The target was the epsilon subunit of ATP synthase F1 from an unclassified Spiroplasma, or possibly one domain of it. The binder, a nanobody of 118 residues, was modelled against a site made mostly of strands and loops, where hydrophobic side chains lay among charged ones. All structures and outcomes here were predicted by computer, and none was measured in an experiment.

The target sequence: MSIKLKIITPLEIFFDDDVEIVTVKTTEGYIGILEQHIPIVANLEIAQMFVKQHKKTYKLLISSGILYSTKKEVKILTDYIEYDDKAKDHLLQLAKDRHTKMTNF

The starting nanobody: QVQLVESGGGLVQAGGSLRLSCAASGSISSILLVGWYRQAPGKERELVAAIIIGSGRIYYADSVKGRFTISRDNAKNTVYLQMNSLKPEDTAVYYCAAVLAEDFDFYWGQGTQVTVSS

Co-folded model of the target and the binder:
């Protein structure tokens, strides 16, 4: 029925609630994560992701990150994420921001 | 369960330096991220610097870039914040926080006061 989704950035807990589906992009395409999905660990690239909650699908833009999942929980650590209808335009800016943050190391 | 204890805060003149320490104990083997955060009176808590334990990736707020350095001593389970060229606007309570792999929750220390006088 639902899976717990927790998304954090170094700044804060961005999202912590039950959802129906989390859809993320891997290098080979999108995968959907539901309750009882086999456990996975994946690296995330800059991409759109989708979260279905309360029968509505939300589009988000996520930068690079790490995803952990179990049968009941998906956990994501990423340096930047937002809800956005402007995902295409924002992808370019996130790539630029990612390069700037990496040079600040 | 993890406990974090900050130390090294105090009063310092502008242009001076301080080194904050964050000692971790308890369930420390599962720490994903350790960071320093600060909150000035009347302001929201903000990220100062953080390190991702596995990759070693480090983040700094723009306001401290080039002045502050986060580092880690694995042998002592301690994370440091070296603060150089301090300014009055750096005055805040500084908190150490860690994120654990088990729950991806933030666990906070009690904070240490840093006051930079003109």
């Amino acid at each position: 029925m639902s899976i717990k989704l927790k998304i954090i950035t170094p700044l804060e807990i961005f999202f912590d609630d039950d959802v129906e589906i989390v859809t993320v992009k891997t290098t080979e395409g999108y995968i959907g994560i539901l309750e009882q999905h086999i456990p996975i660990v994946a690296n995330l690239e800059i991409a759109q992701m989708f979260v279905k909650q309360h029968k509505k699908t939300y589009k988000l833009l996520i930068s690079s990150g790490i995803l952990y999942s179990t049968k009941k929980e998906v956990k994501i650590l990423t340096d930047y994420i937002e809800y956005d209808d402007k995902a295409k335009d924002h992808l370019l800016q996130l790539a630029k921001d990612r390069h700037t943050k990496m040079t600040n190391f | 369960q993890v406990q974090l204890v900050e130390s090294g805060g105090g009063l310092v003149q502008a242009g001076g330096s301080l080194r904050l320490s964050c000692a971790a104990s308890g369930s420390i083997s599962s720490i994903l991220l350790v960071g320093w955060y600060r909150q000035a009176p009347g302001k929201e808590r903000e990220l100062v610097a953080a390190i991702i334990i596995g990759s070693g990736r480090i983040y700094y707020a723009d306001s401290v870039k080039g002045r502050f350095t986060i580092s880690r001593d694995n042998a002592k389970n301690t994370v440091y914040l070296q603060m150089n060229s301090l300014k009055p606007e750096d005055t805040a309570v500084y908190y150490c926080a860690a994120v654990l792999a088990e729950d991806f929750d933030f666990y906070w220390g009690q904070g240490t006061q840093v006051t930079v006088s003109s």

Residues are numbered sequentially along each chain, not by an antibody scheme. At the start, the nanobody's CDR3 loop lay against the target strands carrying Lys6, Ile8, Ile13 and Lys75 to Leu77. CDR1 and the framework met the target's Pro10, while CDR2 reached Ser64, Leu77 and Asp79. Each variant was made from the best design so far, called the current lead.

With leucine in place of Ala101 in CDR3, the nanobody ranked better. Alanine had offered only a backbone hydrogen bond to the target's Lys75. Leucine kept that bond and also rested against Tyr68, probably burying aromatic surface that a methyl group could not reach. This variant became the current lead.

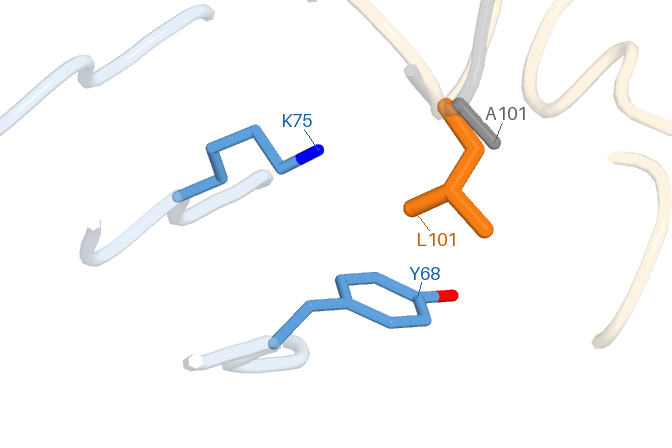
Leucine (orange) in place of Ala101 (gray), with the target's Tyr68 and Lys75 in blue. Only one of the repeated predictions is pictured each time, with dashes for its possible hydrogen bonds; the description keeps to bonds found in a majority of the models.

Leucine in place of Phe106, further along CDR3, made the modelled interaction far weaker. The phenylalanine had lain against the target's Glu12 and Ile13, and without it the nanobody could not be placed reliably. A broad, flat ring may have covered that strand in a way leucine could not.

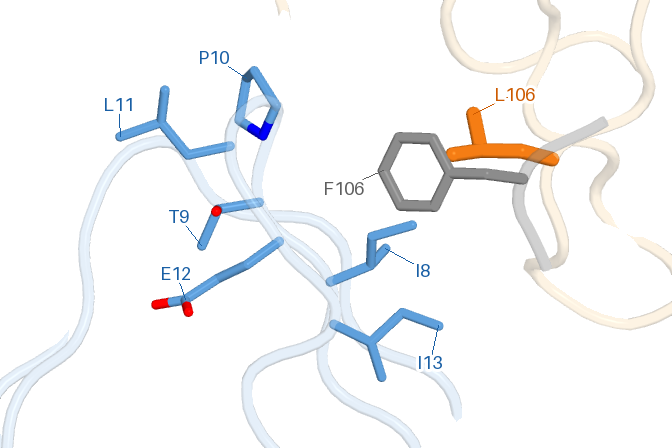
Leucine in place of Phe106, beside the target stretch from Ile8 to Ile13.

The variant with aspartate in place of Val99 ranked far worse. This CDR3 valine had touched the target's Ile8, and the mutation left no trustworthy model of the complex. A likely cost was taking a carboxylate out of water and setting it beside a hydrocarbon side chain.

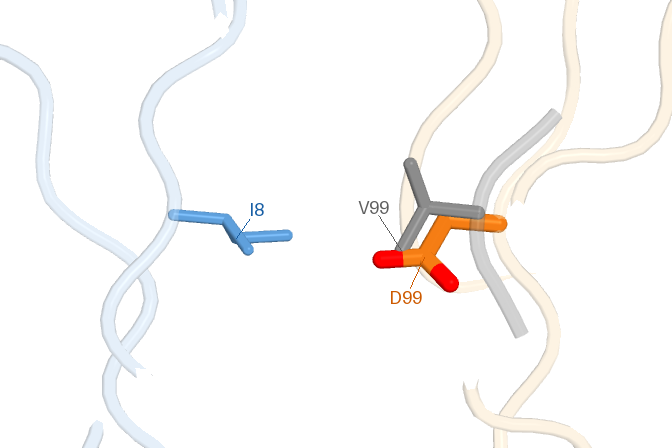
Aspartate in place of Val99, overlaid on the earlier design's pose near the target's Ile8.

Putting leucine in place of Phe104 left the ranking about the same. In the current lead, this CDR3 ring nestled among the target's Lys6, Ile8, Tyr68, Lys75, Ile76 and Leu77. Leucine retained Lys6, Ile8, Lys75 and the backbone hydrogen bond to Lys6, while the binder's Phe106 gained contact with Pro10. That gain may have offset the lost packing, but the mutation was not carried forward.

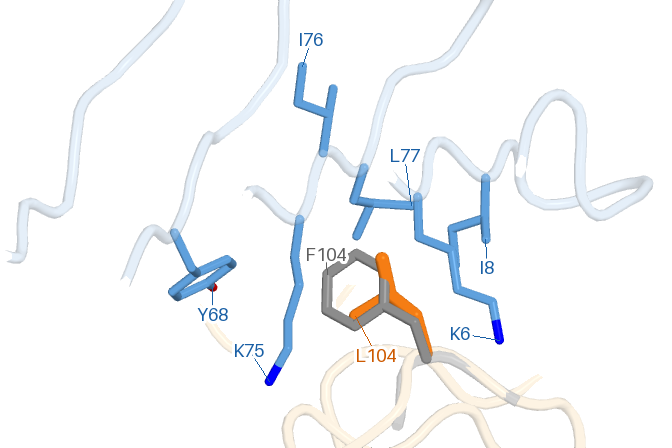
Leucine in place of Phe104, among the target's Lys6, Ile8, Tyr68 and Lys75 to Leu77.

Tyrosine in place of Phe104 weakened the modelled interaction greatly, and no dependable binding arrangement emerged. Tyrosine differs by just a hydroxyl, which perhaps found neither room nor a hydrogen-bonding partner where phenylalanine had met the target's Ile8, Ile76 and Leu77.

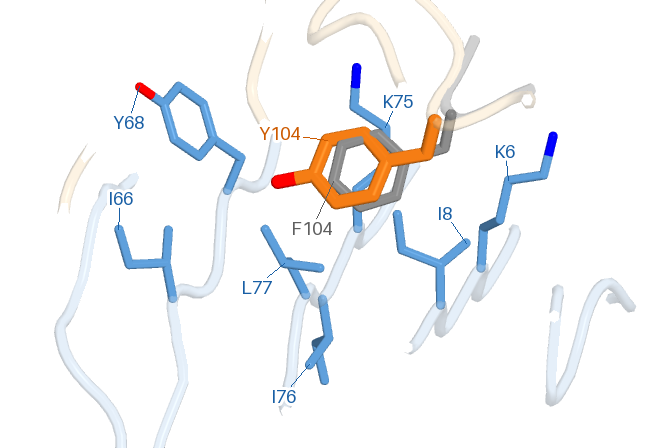
Tyrosine in place of Phe104, with target residues including Ile8, Ile66, Tyr68 and Leu77.

With lysine in place of Phe104, the design ranked far worse, and its position on the target became uncertain. The ring had sat against the target's Lys6 and Lys75, so the mutation plausibly both removed hydrophobic packing and brought positive charges together.

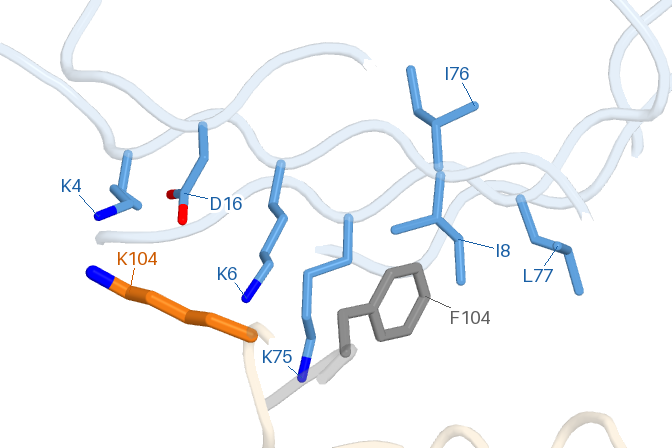
Lysine in place of Phe104, overlaid on the earlier pose, with target residues including Lys4, Lys6, Asp16 and Lys75.

Threonine in place of Ile58, in CDR2, strengthened the modelled interaction. Isoleucine had only grazed the target's Asn104, and threonine made no lasting contact, although the binder's Phe106 now reached Pro10. A small polar residue may have suited a position with little to bury, but the local contacts did not explain the gain. The current lead now carried Thr58 and Leu101.

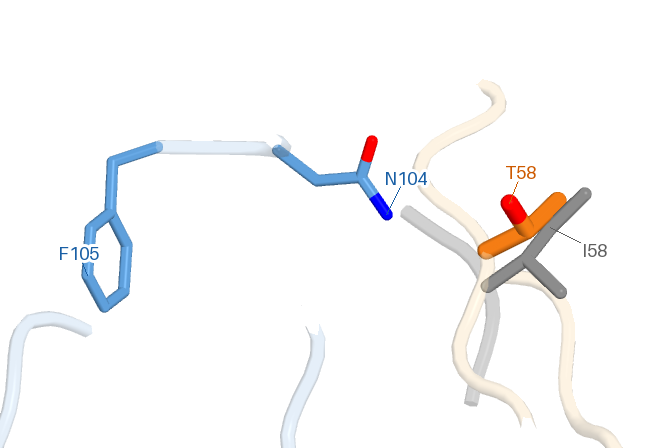
Threonine in place of Ile58, with the target's Asn104 and Phe105.

Phenylalanine in place of Leu32 made no appreciable difference to the ranking. Either side chain at this CDR1 position leaned on the target's Tyr68 and Leu77, suggesting that leucine already covered the useful surface. The framework's Tyr37 picked up a contact with the target's Leu11, to no evident benefit, and Leu32 stayed.

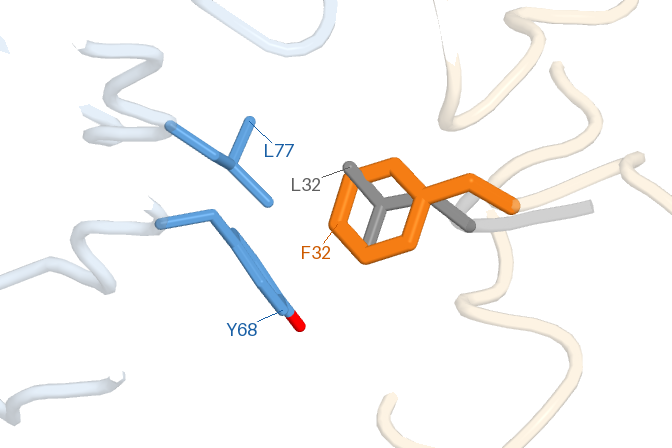
Phenylalanine in place of Leu32, next to the target's Tyr68 and Leu77.

Leucine in place of Phe106, this time in the design carrying Thr58, again ranked far worse. Here the ring had spanned the target's Pro10, Leu11, Glu12 and Ile13, whereas leucine yielded no credible complex. The same result in both backgrounds suggested that hydrophobic character alone was not enough at this position.

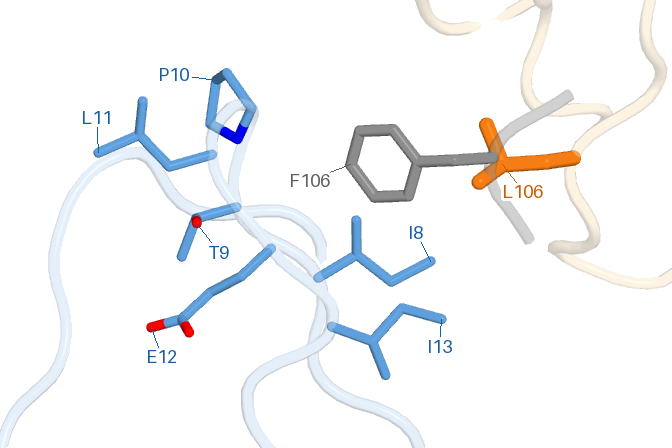
Leucine in place of Phe106, shown with target residues Ile8 through Ile13.

The modelled interaction got weaker with tryptophan in place of Asp105. The CDR3 aspartate had formed a salt bridge with the target's Lys6, and tryptophan exchanged it for packing against Ile13. The charge pair was apparently worth more than the added nonpolar contact.

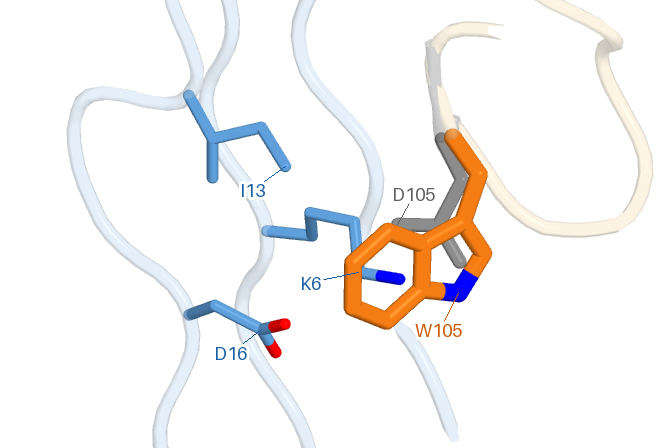
Tryptophan in place of Asp105, with the target's Lys6, Ile13 and Asp16.

A variant carrying histidine in place of Phe104 ranked far worse and could not be positioned with any certainty. Histidine is aromatic too, but its smaller, more polar ring was probably a poor match for the target's Ile8, Ile76 and Leu77, against which phenylalanine had rested.

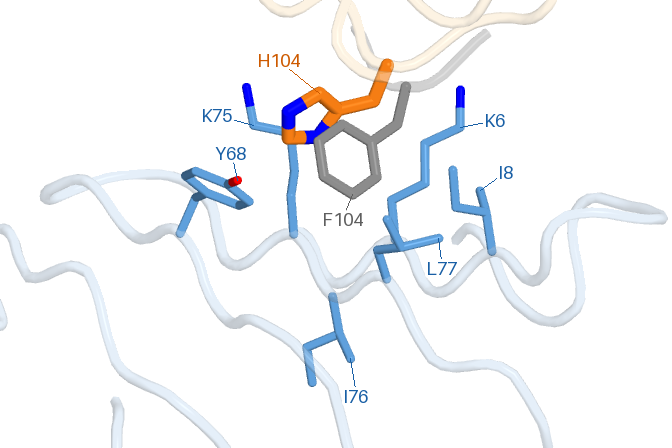
Histidine in place of Phe104, overlaid on the earlier pose among the target's Lys6, Ile8, Tyr68 and Lys75 to Leu77.

Methionine in place of Phe104 gave a weaker modelled interaction. It touched the target's Lys6, Ile8 and Lys75 and made a backbone hydrogen bond to Lys6, but lost Tyr68, Ile76 and Leu77. Leucine had made the same contacts without penalty, so the difference may have lain elsewhere: with methionine the nanobody shifted, and its Tyr59 came away from the target's Pro10.

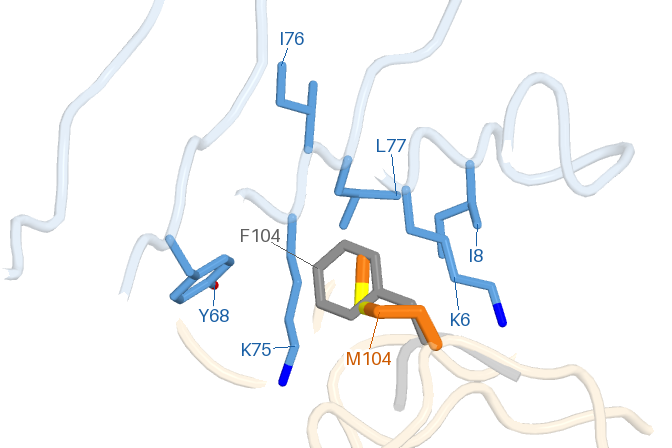
Methionine in place of Phe104, with the target's Lys6, Ile8, Tyr68 and Lys75 to Leu77.

With isoleucine in place of Phe104, the nanobody ranked far worse, and no reliable arrangement replaced the ring's packing across the target strands. Since its isomer leucine had been tolerated, shape was the likely cause. Isoleucine branches right beside the backbone, which changes where its bulk sits.

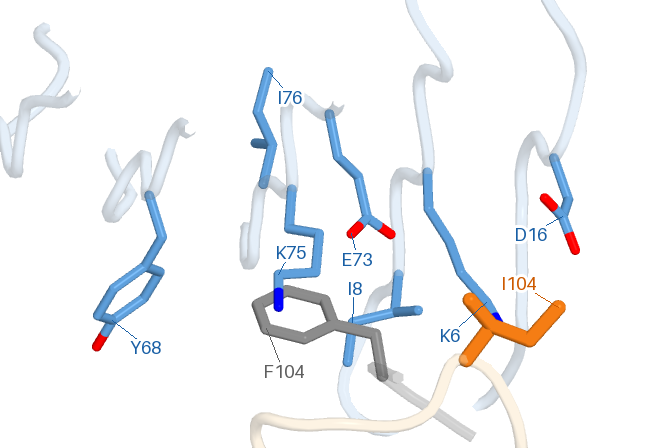
Isoleucine in place of Phe104, overlaid on the earlier pose, with target residues including Lys6, Ile8, Tyr68 and Lys75.

Alanine in place of Leu33 left the modelled interaction much weaker. This CDR1 leucine had pressed against the target's Pro10, and the alanine variant had no convincing placement. A methyl group was presumably too short to cover the proline ring.

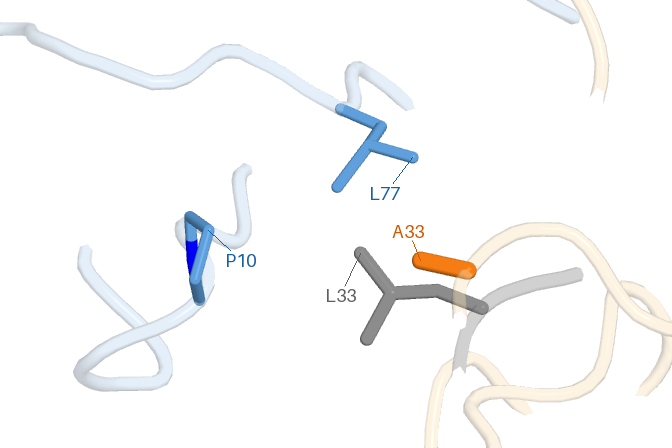
Alanine in place of Leu33, near the target's Pro10 and Leu77.

Alanine in place of Leu101, a return to the starting residue, ranked worse. The backbone hydrogen bond to the target's Lys75 survived, but the contact with Tyr68 disappeared. This supported the idea that leucine's advantage came from covering the tyrosine, and Leu101 was retained.

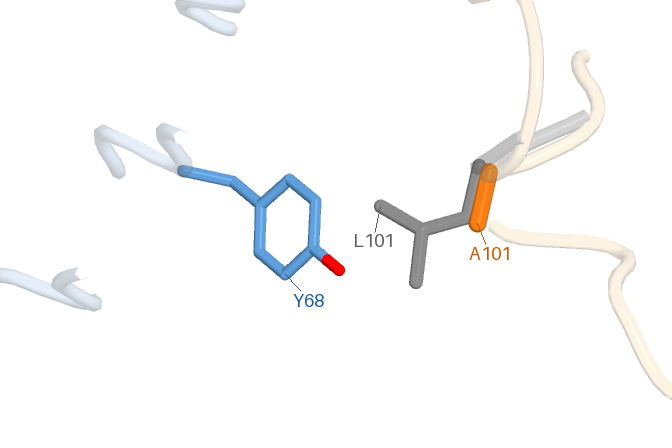
Alanine in place of Leu101, beside the target's Tyr68.

With valine in place of Leu33, the modelled interaction became far weaker and the geometry of the complex was left in doubt. Valine is hydrophobic but shorter than leucine, so reach toward the target's Pro10 seemed to matter as well as chemistry.

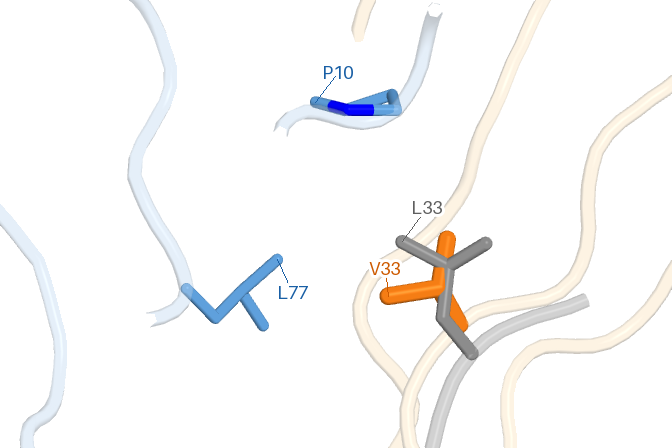
Valine in place of Leu33, with the target's Pro10 and Leu77.

Glutamate in place of Asp103, in CDR3, ranked far better. Aspartate had made a backbone hydrogen bond to the target's Lys6. Glutamate had no persistent target contact, and the neighbouring Phe104 made a backbone bond to Lys6 instead. Meanwhile the binder's Phe104 lost touch with Tyr68, its Phe106 left Pro10, and its Arg57 came near the target's similarly charged Arg98.

The loop may have settled more comfortably, but these contacts did not account for so large a gain. Glu103 joined Thr58 and Leu101 in the current lead.

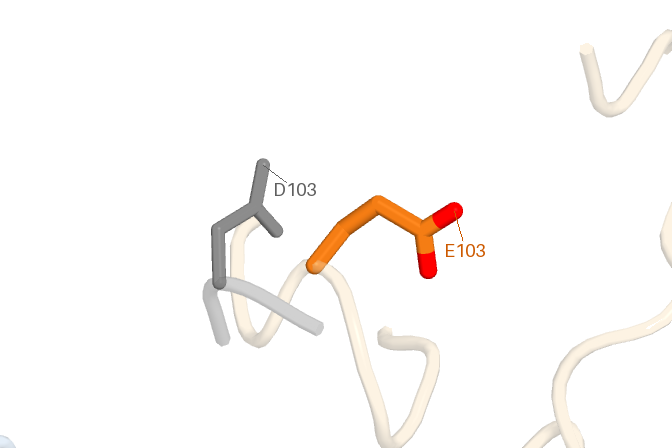
Glutamate in place of Asp103, with no target residue near enough to be drawn.

Leucine in place of Val99 sharply weakened the modelled interaction. It kept the contact with the target's Ile8 and added Leu77, but the binder's Phe106 lost both Glu12 and Ile13. The extra bulk may have displaced that ring. Together with the aspartate result, this suggested that position 99 needed to be both compact and nonpolar.

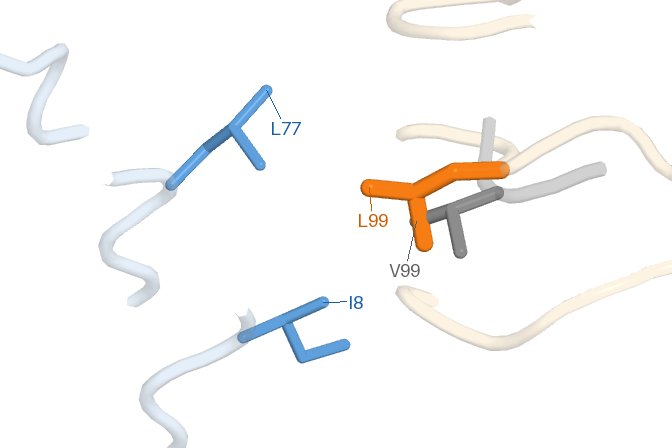
Leucine in place of Val99, next to the target's Ile8 and Leu77.

The variant with threonine in place of Leu33 ranked far worse. Threonine touched the target's Leu77 rather than Pro10, while the binder's Tyr59 lost Pro10 and its Phe104 lost Leu77. Like alanine and valine, it was probably too short to fill leucine's space and support the surrounding packing.

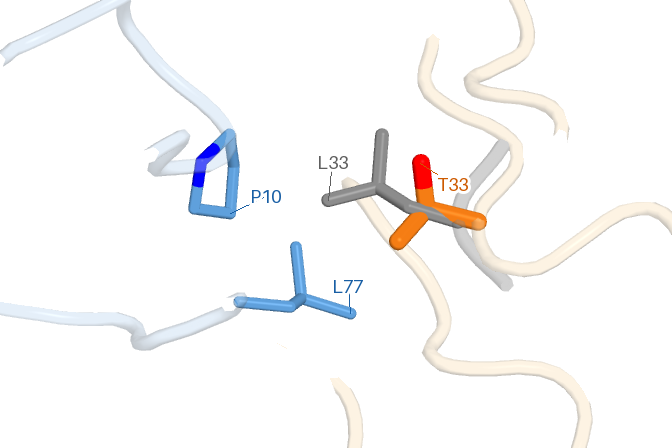
Threonine in place of Leu33, alongside the target's Pro10 and Leu77.

The best design overall combined threonine in place of Ile58, leucine in place of Ala101 and glutamate in place of Asp103. It ranked far better than the starting nanobody, and its interface was predicted with confidence.

Its sequence: QVQLVESGGGLVQAGGSLRLSCAASGSISSILLVGWYRQAPGKERELVAAIIIGSGRTYYADSVKGRFTISRDNAKNTVYLQMNSLKPEDTAVYYCAAVLLEEFDFYWGQGTQVTVSS

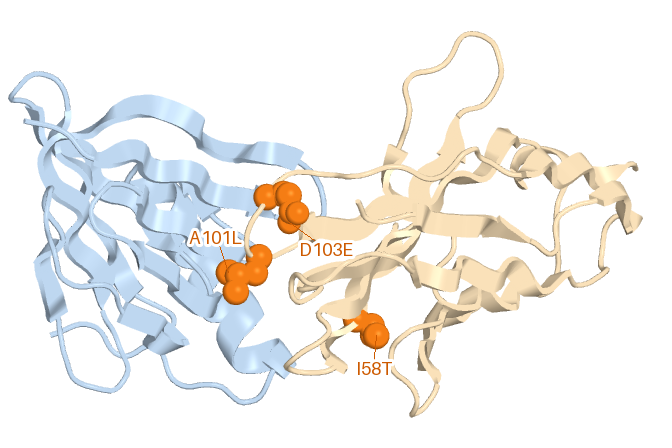
The whole final complex, with the target in pale blue, the binder in pale orange and the side chains that differ from the start as orange spheres.

Against this target, the predictions favored closely fitted hydrophobic side chains, especially in CDR3. The binder's Phe104 lay among the target's Lys6, Ile8 and Lys75 to Leu77, and of the replacements tried, only leucine matched it. Phenylalanine was preferred at 106, along the target's Glu12 and Ile13, as were a compact valine at 99 against Ile8 and leucine at 101 against Tyr68. In CDR1, position 33 called for leucine against the target's Pro10, while position 32 accepted leucine or phenylalanine.

Around that core, the predictions favored aspartate at 105 to pair with the target's Lys6, along with threonine at 58 and glutamate at 103, although neither of those two held a steady target contact. The binder's Tyr37, Arg57 and Tyr59 supplied polar contacts but were never varied, so their importance remained untested. The changes to avoid, by these predictions, were shortening Leu33, adding charge or bulk at 99, trading the ring at 106 for leucine, giving up the salt bridge at 105, and putting a polar group, isoleucine or methionine at 104.